# Designing a minibinder against a clostridial LpdD-like domain

A binder for this site must cover a hydrophobic patch while accommodating the charged side chains that ring it. The patch lies largely on the helices of an LpdD-like chaperone-like domain-containing protein from Clostridia. However reasonable they appear, the structures and binding effects described here are computed, and none has been measured.

Target sequence: METDNFWEIKKKLTFTEICVEVRRLGDDYHILVSGGECPHIGCTVLAIPRPSLDGSGKMSSTASVLNVTGHKDEEVCRYLAEKVSAGKKTTVVCTGGIHMDGITKEQIAEIVEAMRIIAGEIVDK

Starting minibinder, 87 residues: GEVREYKISDIKRDGNNVTATLSRDGEVIAKFSFNLEDRDPSLKEKLSNKVPEDELEDALDEAAFLLSWMYSQYDDDVEEEDVTFKV

Structure prediction before any mutation:
Amino acid sequence: METDNFWEIKKKLTFTEICVEVRRLGDDYHILVSGGECPHIGCTVLAIPRPSLDGSGKMSSTASVLNVTGHKDEEVCRYLAEKVSAGKKTTVVCTGGIHMDGITKEQIAEIVEAMRIIAGEIVDK
Amino acid sequence: GEVREYKISDIKRDGNNVTATLSRDGEVIAKFSFNLEDRDPSLKEKLSNKVPEDELEDALDEAAFLLSWMYSQYDDDVEEEDVTFKV
């Protein structure tokens, strides 16, 4: 069920489907990412916006990361939380993960491209 | 947008510090570095002016994200082969 404050973005890859569920809570965002063989919660990231440290005036974010032992989902959750927090200039929580046994470098590249597109869609909405 | 293909080569890791070379369409564009804990890439050397600055920044950001992800999955095996990606 989609509303102005809840929607999902799906991206079909050659080997899985990525689903990102986005919920607005006032100006803030809660994002759930899933995909791969065994959907699960492998990581939770809180991102808070800040001006970039390079002095350019661009927005960045500061992330706090909680990993589930034995899971390697930080990169995906952190990417979404950081990019949306910086782009929307607000607090973002991203939870979930994408897991594939024996994932190849080409499959990782597909996921990275999808995450960039998804993050852009959220920021632009 | 036209899709642009980039290649990452000369990938080396020292602790959390990663250095690498970025090429576009067979031409070396830049040498860069980033830290696995703080993924803001730094340009070490710009070797071509063919790529606009905003396009270069986007490519470096994606390269750092991609390499960070690969290191989490493959450790130092990431360094054995060049990596390609499209923007």

The binder's first helix lays Phe65, Leu66 and Trp69 across a target surface that includes Val76, Tyr79, Ile108 and Val112. Acidic binder residues meet the target's Lys58, Lys83 and Arg116 at the rim. Each round changes the template, meaning the best binder so far, and is judged against it.

## 1. Phe65Tyr and Val78Arg

Phe65Tyr with Val78Arg leaves predicted binding about level. In the first helix, tyrosine keeps the target's Tyr79 and gains Arg78 and a hydrogen bond to Glu82, but gives up Glu75, Val112 and Met115. Polar contact may offset lost hydrophobic burial. The new arginine, in the second helix, finds no lasting partner. The template stands.

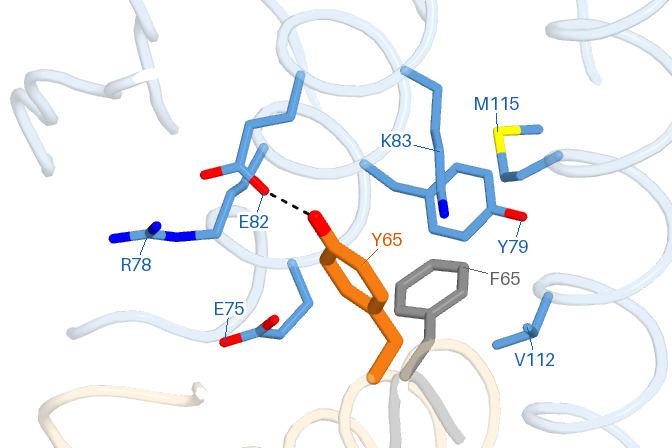
Phe65Tyr near target Tyr79, Glu82 and Val112, with the old side chain gray, the new one orange and target residues blue. Dashes in these pictures mark polar contacts in a single prediction; a bond that most other predictions lack is treated as absent in the text.

## 2. Glu37Ala

Glu37Ala makes no appreciable difference to the prediction and is not kept. This loop residue hydrogen-bonds to the target's Arg78 through its backbone, which alanine does equally well.

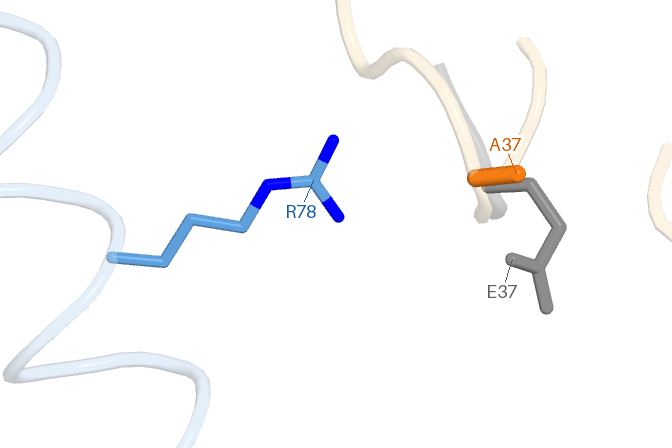
Glu37Ala beside target Arg78.

## 3. Leu36Tyr and Asp40Leu

With Leu36Tyr and Asp40Leu, the design is about as likely to bind, by the model, and the template stays. Both loop positions are peripheral: 36 swaps a glancing contact with the target's Arg78 for one with Glu75, while 40 only brushes Arg50 before and after.

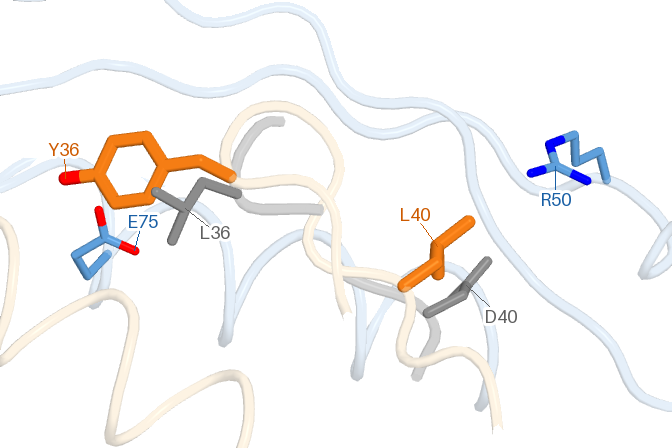
Leu36Tyr and Asp40Leu with target Arg50 and Glu75.

## 4. Glu37Pro and Glu81Arg

Glu37Pro and Glu81Arg bring neither a predicted gain nor a loss, and are set aside. Proline preserves the backbone bond to the target's Arg78. Arg81, in another loop, puts positive charge near the target's Lys105, a repulsion perhaps balanced by new polar contacts from binder Arg39 and Ser68.

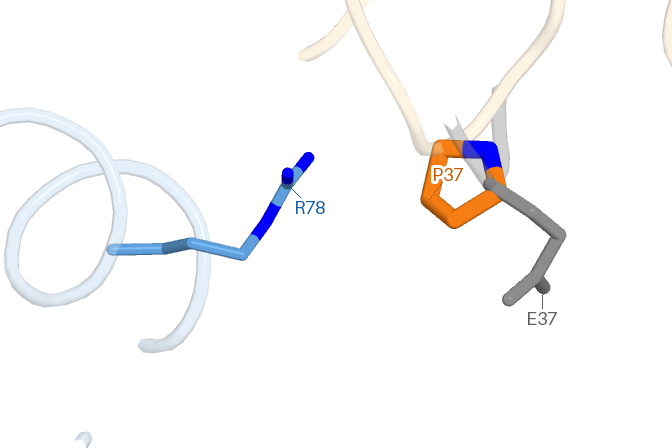
Glu37Pro beside target Arg78.

## 5. Arg39Trp and Asp77Tyr

Predicted binding holds steady under Arg39Trp and Asp77Tyr, so the template is retained. Loop residue 39 trades a salt bridge to the target's Glu75 for packing against Glu75, Arg78 and Tyr79, and sheds a like-charge encounter with Arg78. In the second helix, position 77 loses its backbone bond to the target's Lys105. These effects may cancel.

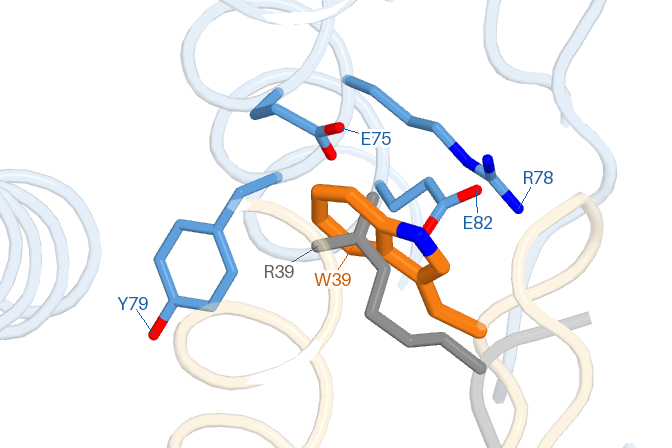
Arg39Trp among target Glu75, Arg78, Tyr79 and Glu82.

## 6. Ser68Trp

Ser68Trp yields an equivalent predicted binder and is not adopted. Serine, on the first helix, scarcely reaches the target's Glu75, whereas tryptophan rests against both Glu74 and Glu75. The added surface seems to come at a price, as binder Arg39 and Asp61 lose their salt bridges.

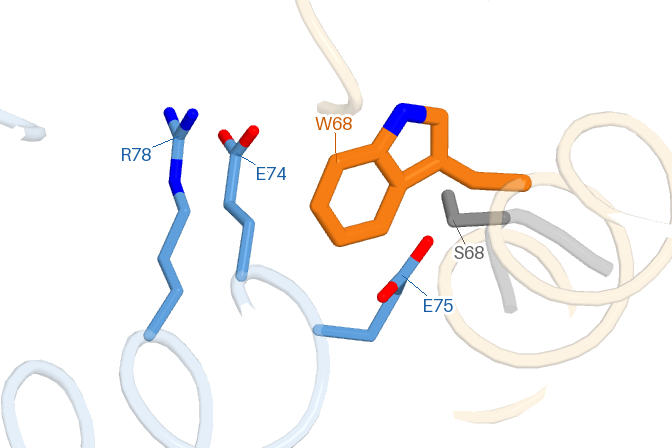
Ser68Trp with target Glu74, Glu75 and Arg78.

## 7. Asp58Glu and Glu62Asp

Asp58Glu with Glu62Asp gives a predicted gain and becomes the template. Both changes, in the first helix, conserve charge while altering reach. Glu58 now grazes the target's Arg116, and the shorter Asp62 keeps its salt bridge to that arginine and its contact with Val112 while also packing against Arg116. A closer fit around the arginine is plausible, though neither change can be credited alone.

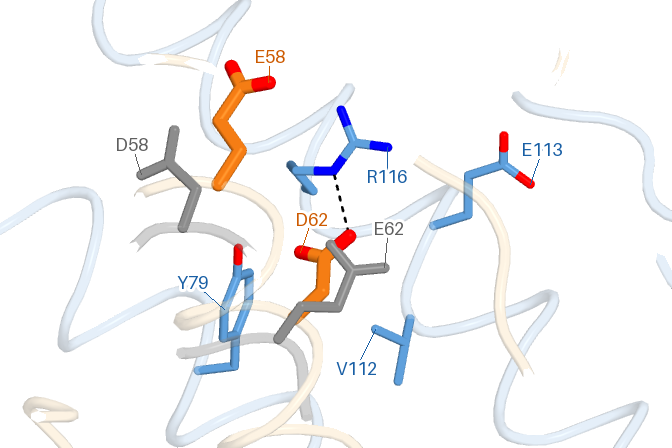
Asp58Glu and Glu62Asp near target Val112 and Arg116.

## 8. Phe65Ile and Leu66Glu

Phe65Ile and Leu66Glu together cause a large predicted loss and are discarded. Isoleucine no longer reaches the target's Glu75 or Met115. Glutamate loses the target's Ile108 and places a carboxylate against nonpolar Ala109 and Val112. Reduced packing and the cost of burying a charge could both contribute.

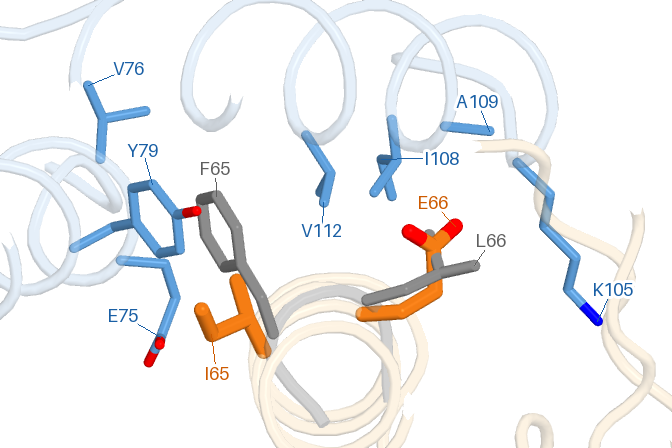
Phe65Ile and Leu66Glu facing target Tyr79, Ile108, Ala109 and Val112.

## 9. Glu57Asn and Glu81Gln

The design carrying Glu57Asn and Glu81Gln is a poorer predicted binder and is dropped. Helix residue 57 loses a faint contact with the target's Lys58, while loop residue 81 still skims Lys105. Removing two negative charges near lysines may weaken attraction, but such marginal contacts explain little.

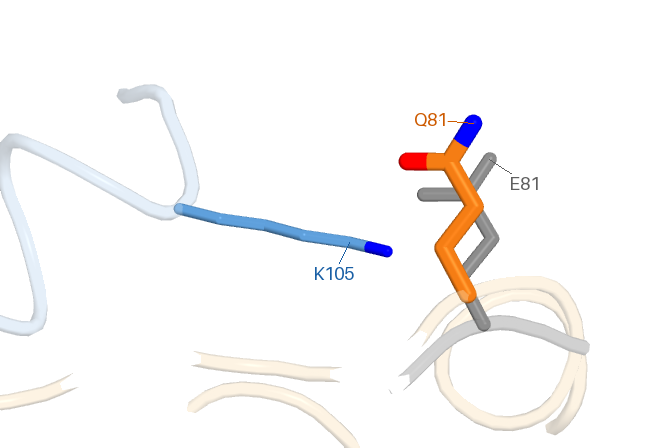
Glu81Gln beside target Lys105.

## 10. Leu66Ile

Leu66Ile makes the design more likely to bind, by the model, and is carried forward. Isoleucine retains the target's Ala109 and Val112, although contact with Ile108 lapses in this structure. Elsewhere, binder Ser68 hydrogen-bonds to the target's Glu75, and the backbone of Asp82 to Lys105. The different branching may seat the helix better while keeping the position nonpolar.

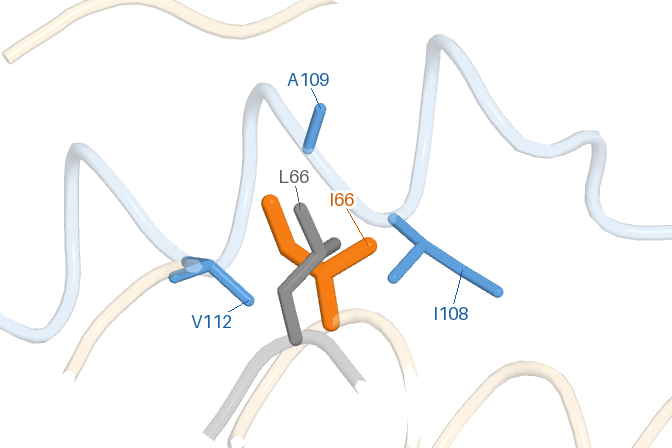
Leu66Ile against target Ile108, Ala109 and Val112.

## 11. Glu37Asp

Glu37Asp produces a predicted loss, and glutamate stays. The backbone bond to the target's Arg78 survives, but binder Tyr74 loses contacts with the target's Lys105 and Ile108. Since alanine and proline were tolerated on an earlier template, side-chain length alone is an unlikely cause, and the local contacts offer no explanation.

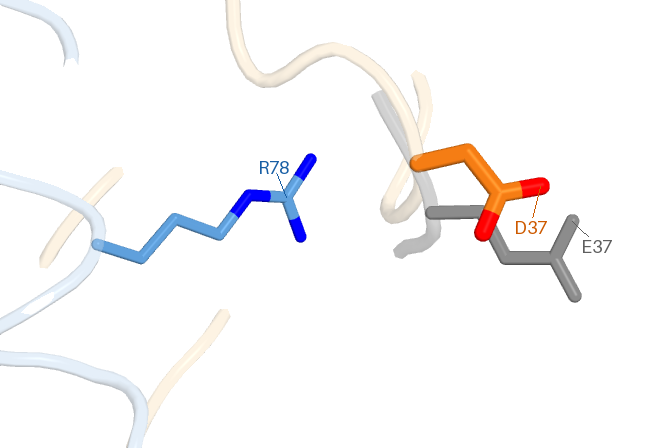
Glu37Asp beside target Arg78.

## 12. Tyr74Val

Tyr74Val gives a poorer predicted binder and is rejected. From its loop, tyrosine hydrogen-bonds to the target backbone at Ile103, Thr104 and Lys105 and lies against Thr104 and Ile108. Valine, short and lacking a hydroxyl, sustains none of this, which probably releases an anchor at this end of the interface.

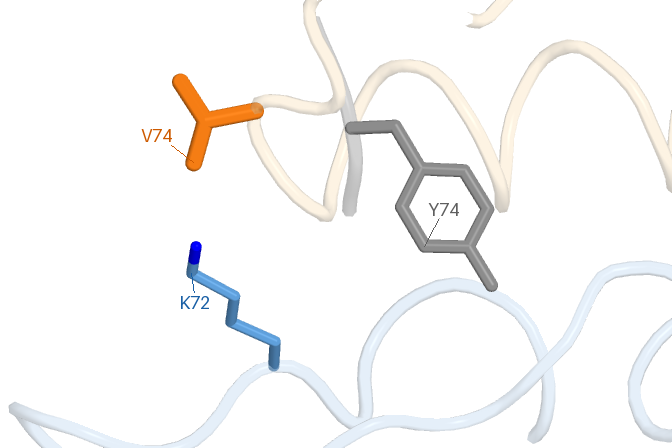
Tyr74Val with target Lys72, the old binder laid onto the new pose.

## 13. Asp40Lys and Phe65Met

A predicted gain follows Asp40Lys and Phe65Met, and both enter the template. Methionine keeps the target's Glu75, Tyr79 and Val112 and exchanges Met115 for Val76, perhaps because a flexible chain adapts to the patch. Lys40 merely brushes the target's Ser60, but reverses a charge in the loop where Arg39 gains a salt bridge to the target's Glu74. Either change could be responsible.

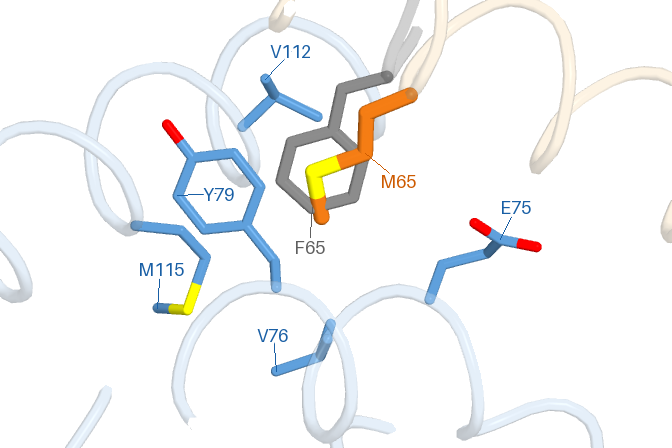
Phe65Met among target Glu75, Val76, Tyr79, Val112 and Met115.

## 14. Ala59Val and Met65Phe

Ala59Val with Met65Phe is far less likely to bind, by the model, and the template stands. Val59, on the first helix, makes only slight contact with the target's Arg116, while Phe65 retains Tyr79 alone. Binder Ile66 and Trp69 also lose hydrophobic contacts, suggesting a shifted helix.

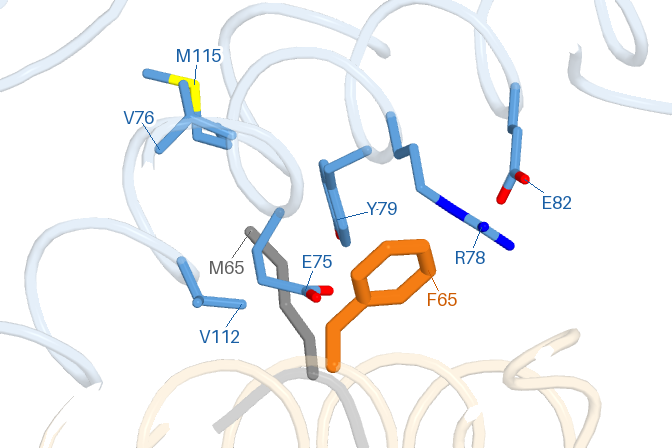
Met65Phe with target Val76, Tyr79, Val112 and their neighbors.

## 15. Phe85Leu

Phe85Leu incurs a large predicted loss and is not kept. This strand residue only grazes the target's Ala109, and leucine makes no persistent contact, too small a difference to explain the result. Because binder Ile66 and Trp69 lose the target's Ile108 and Ile103, respectively, the ring may support the binding helix from within the fold.

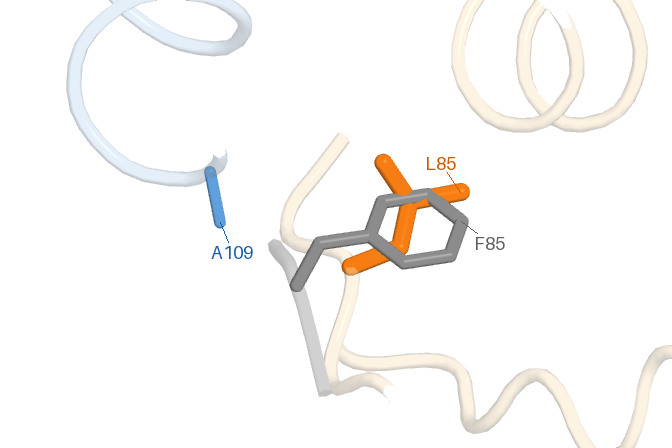
Phe85Leu near target Ala109.

## 16. Met65Phe and Glu81Met

Met65Phe with Glu81Met leaves the prediction essentially unchanged, and the template is retained. Phenylalanine contacts the target's Glu75, Tyr79, Val112 and Met115, while Met81 forfeits a salt bridge to Lys105. The ring can apparently still fit, which points to Ala59Val in round 14, although neither round tests a single change.

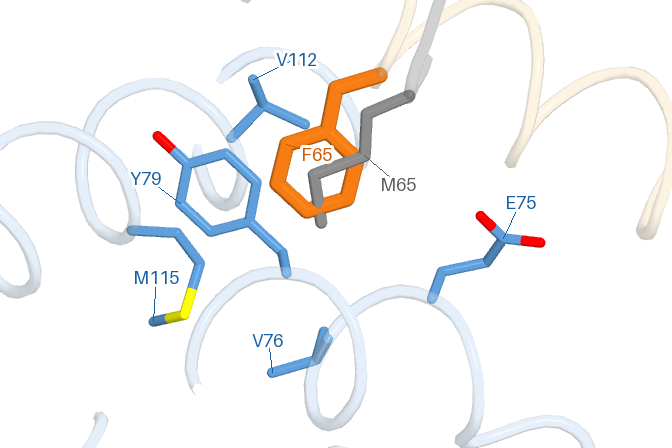
Met65Phe among target Glu75, Val76, Tyr79, Val112 and Met115.

## What the predictions favor at this site

The best design comes from round 13 and carries Asp40Lys, Asp58Glu, Glu62Asp, Phe65Met and Leu66Ile. It is a far better predicted binder than the start, with a confidently modelled interface.

Final sequence: GEVREYKISDIKRDGNNVTATLSRDGEVIAKFSFNLEDRKPSLKEKLSNKVPEDELEEALDDAAMILSWMYSQYDDDVEEEDVTFKV

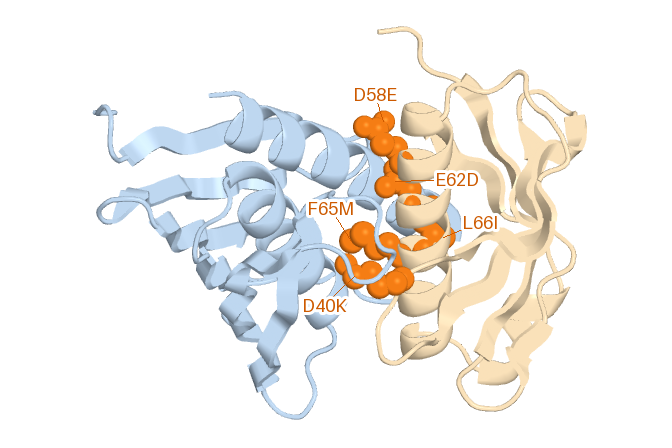
The final complex, with the target pale blue, the binder pale orange and side chains that differ from the start as orange spheres.

The predictions favor a nonpolar helical face over the target's Val76, Tyr79, Ile108 and Val112: methionine or phenylalanine at binder position 65, isoleucine at 66, and Trp69, which contacts much of the patch but was never varied. Tyr74 appears to secure one end through hydrogen bonds to the target backbone, and Phe85 seems to matter indirectly.

At the rim, the favored design sets Glu58 and Asp62 near the target's Arg116, and Glu57, Asp61 and Glu81 against its lysines. Position 37 contributes through its backbone, though aspartate there is disfavored. Added bulk at peripheral positions brings no predicted gain. The models argue against shrinking Tyr74 or Phe85 and, less firmly because these changes came in pairs, against a charge at 66 alongside isoleucine at 65, valine at 59, and neutralizing Glu57 and Glu81 together.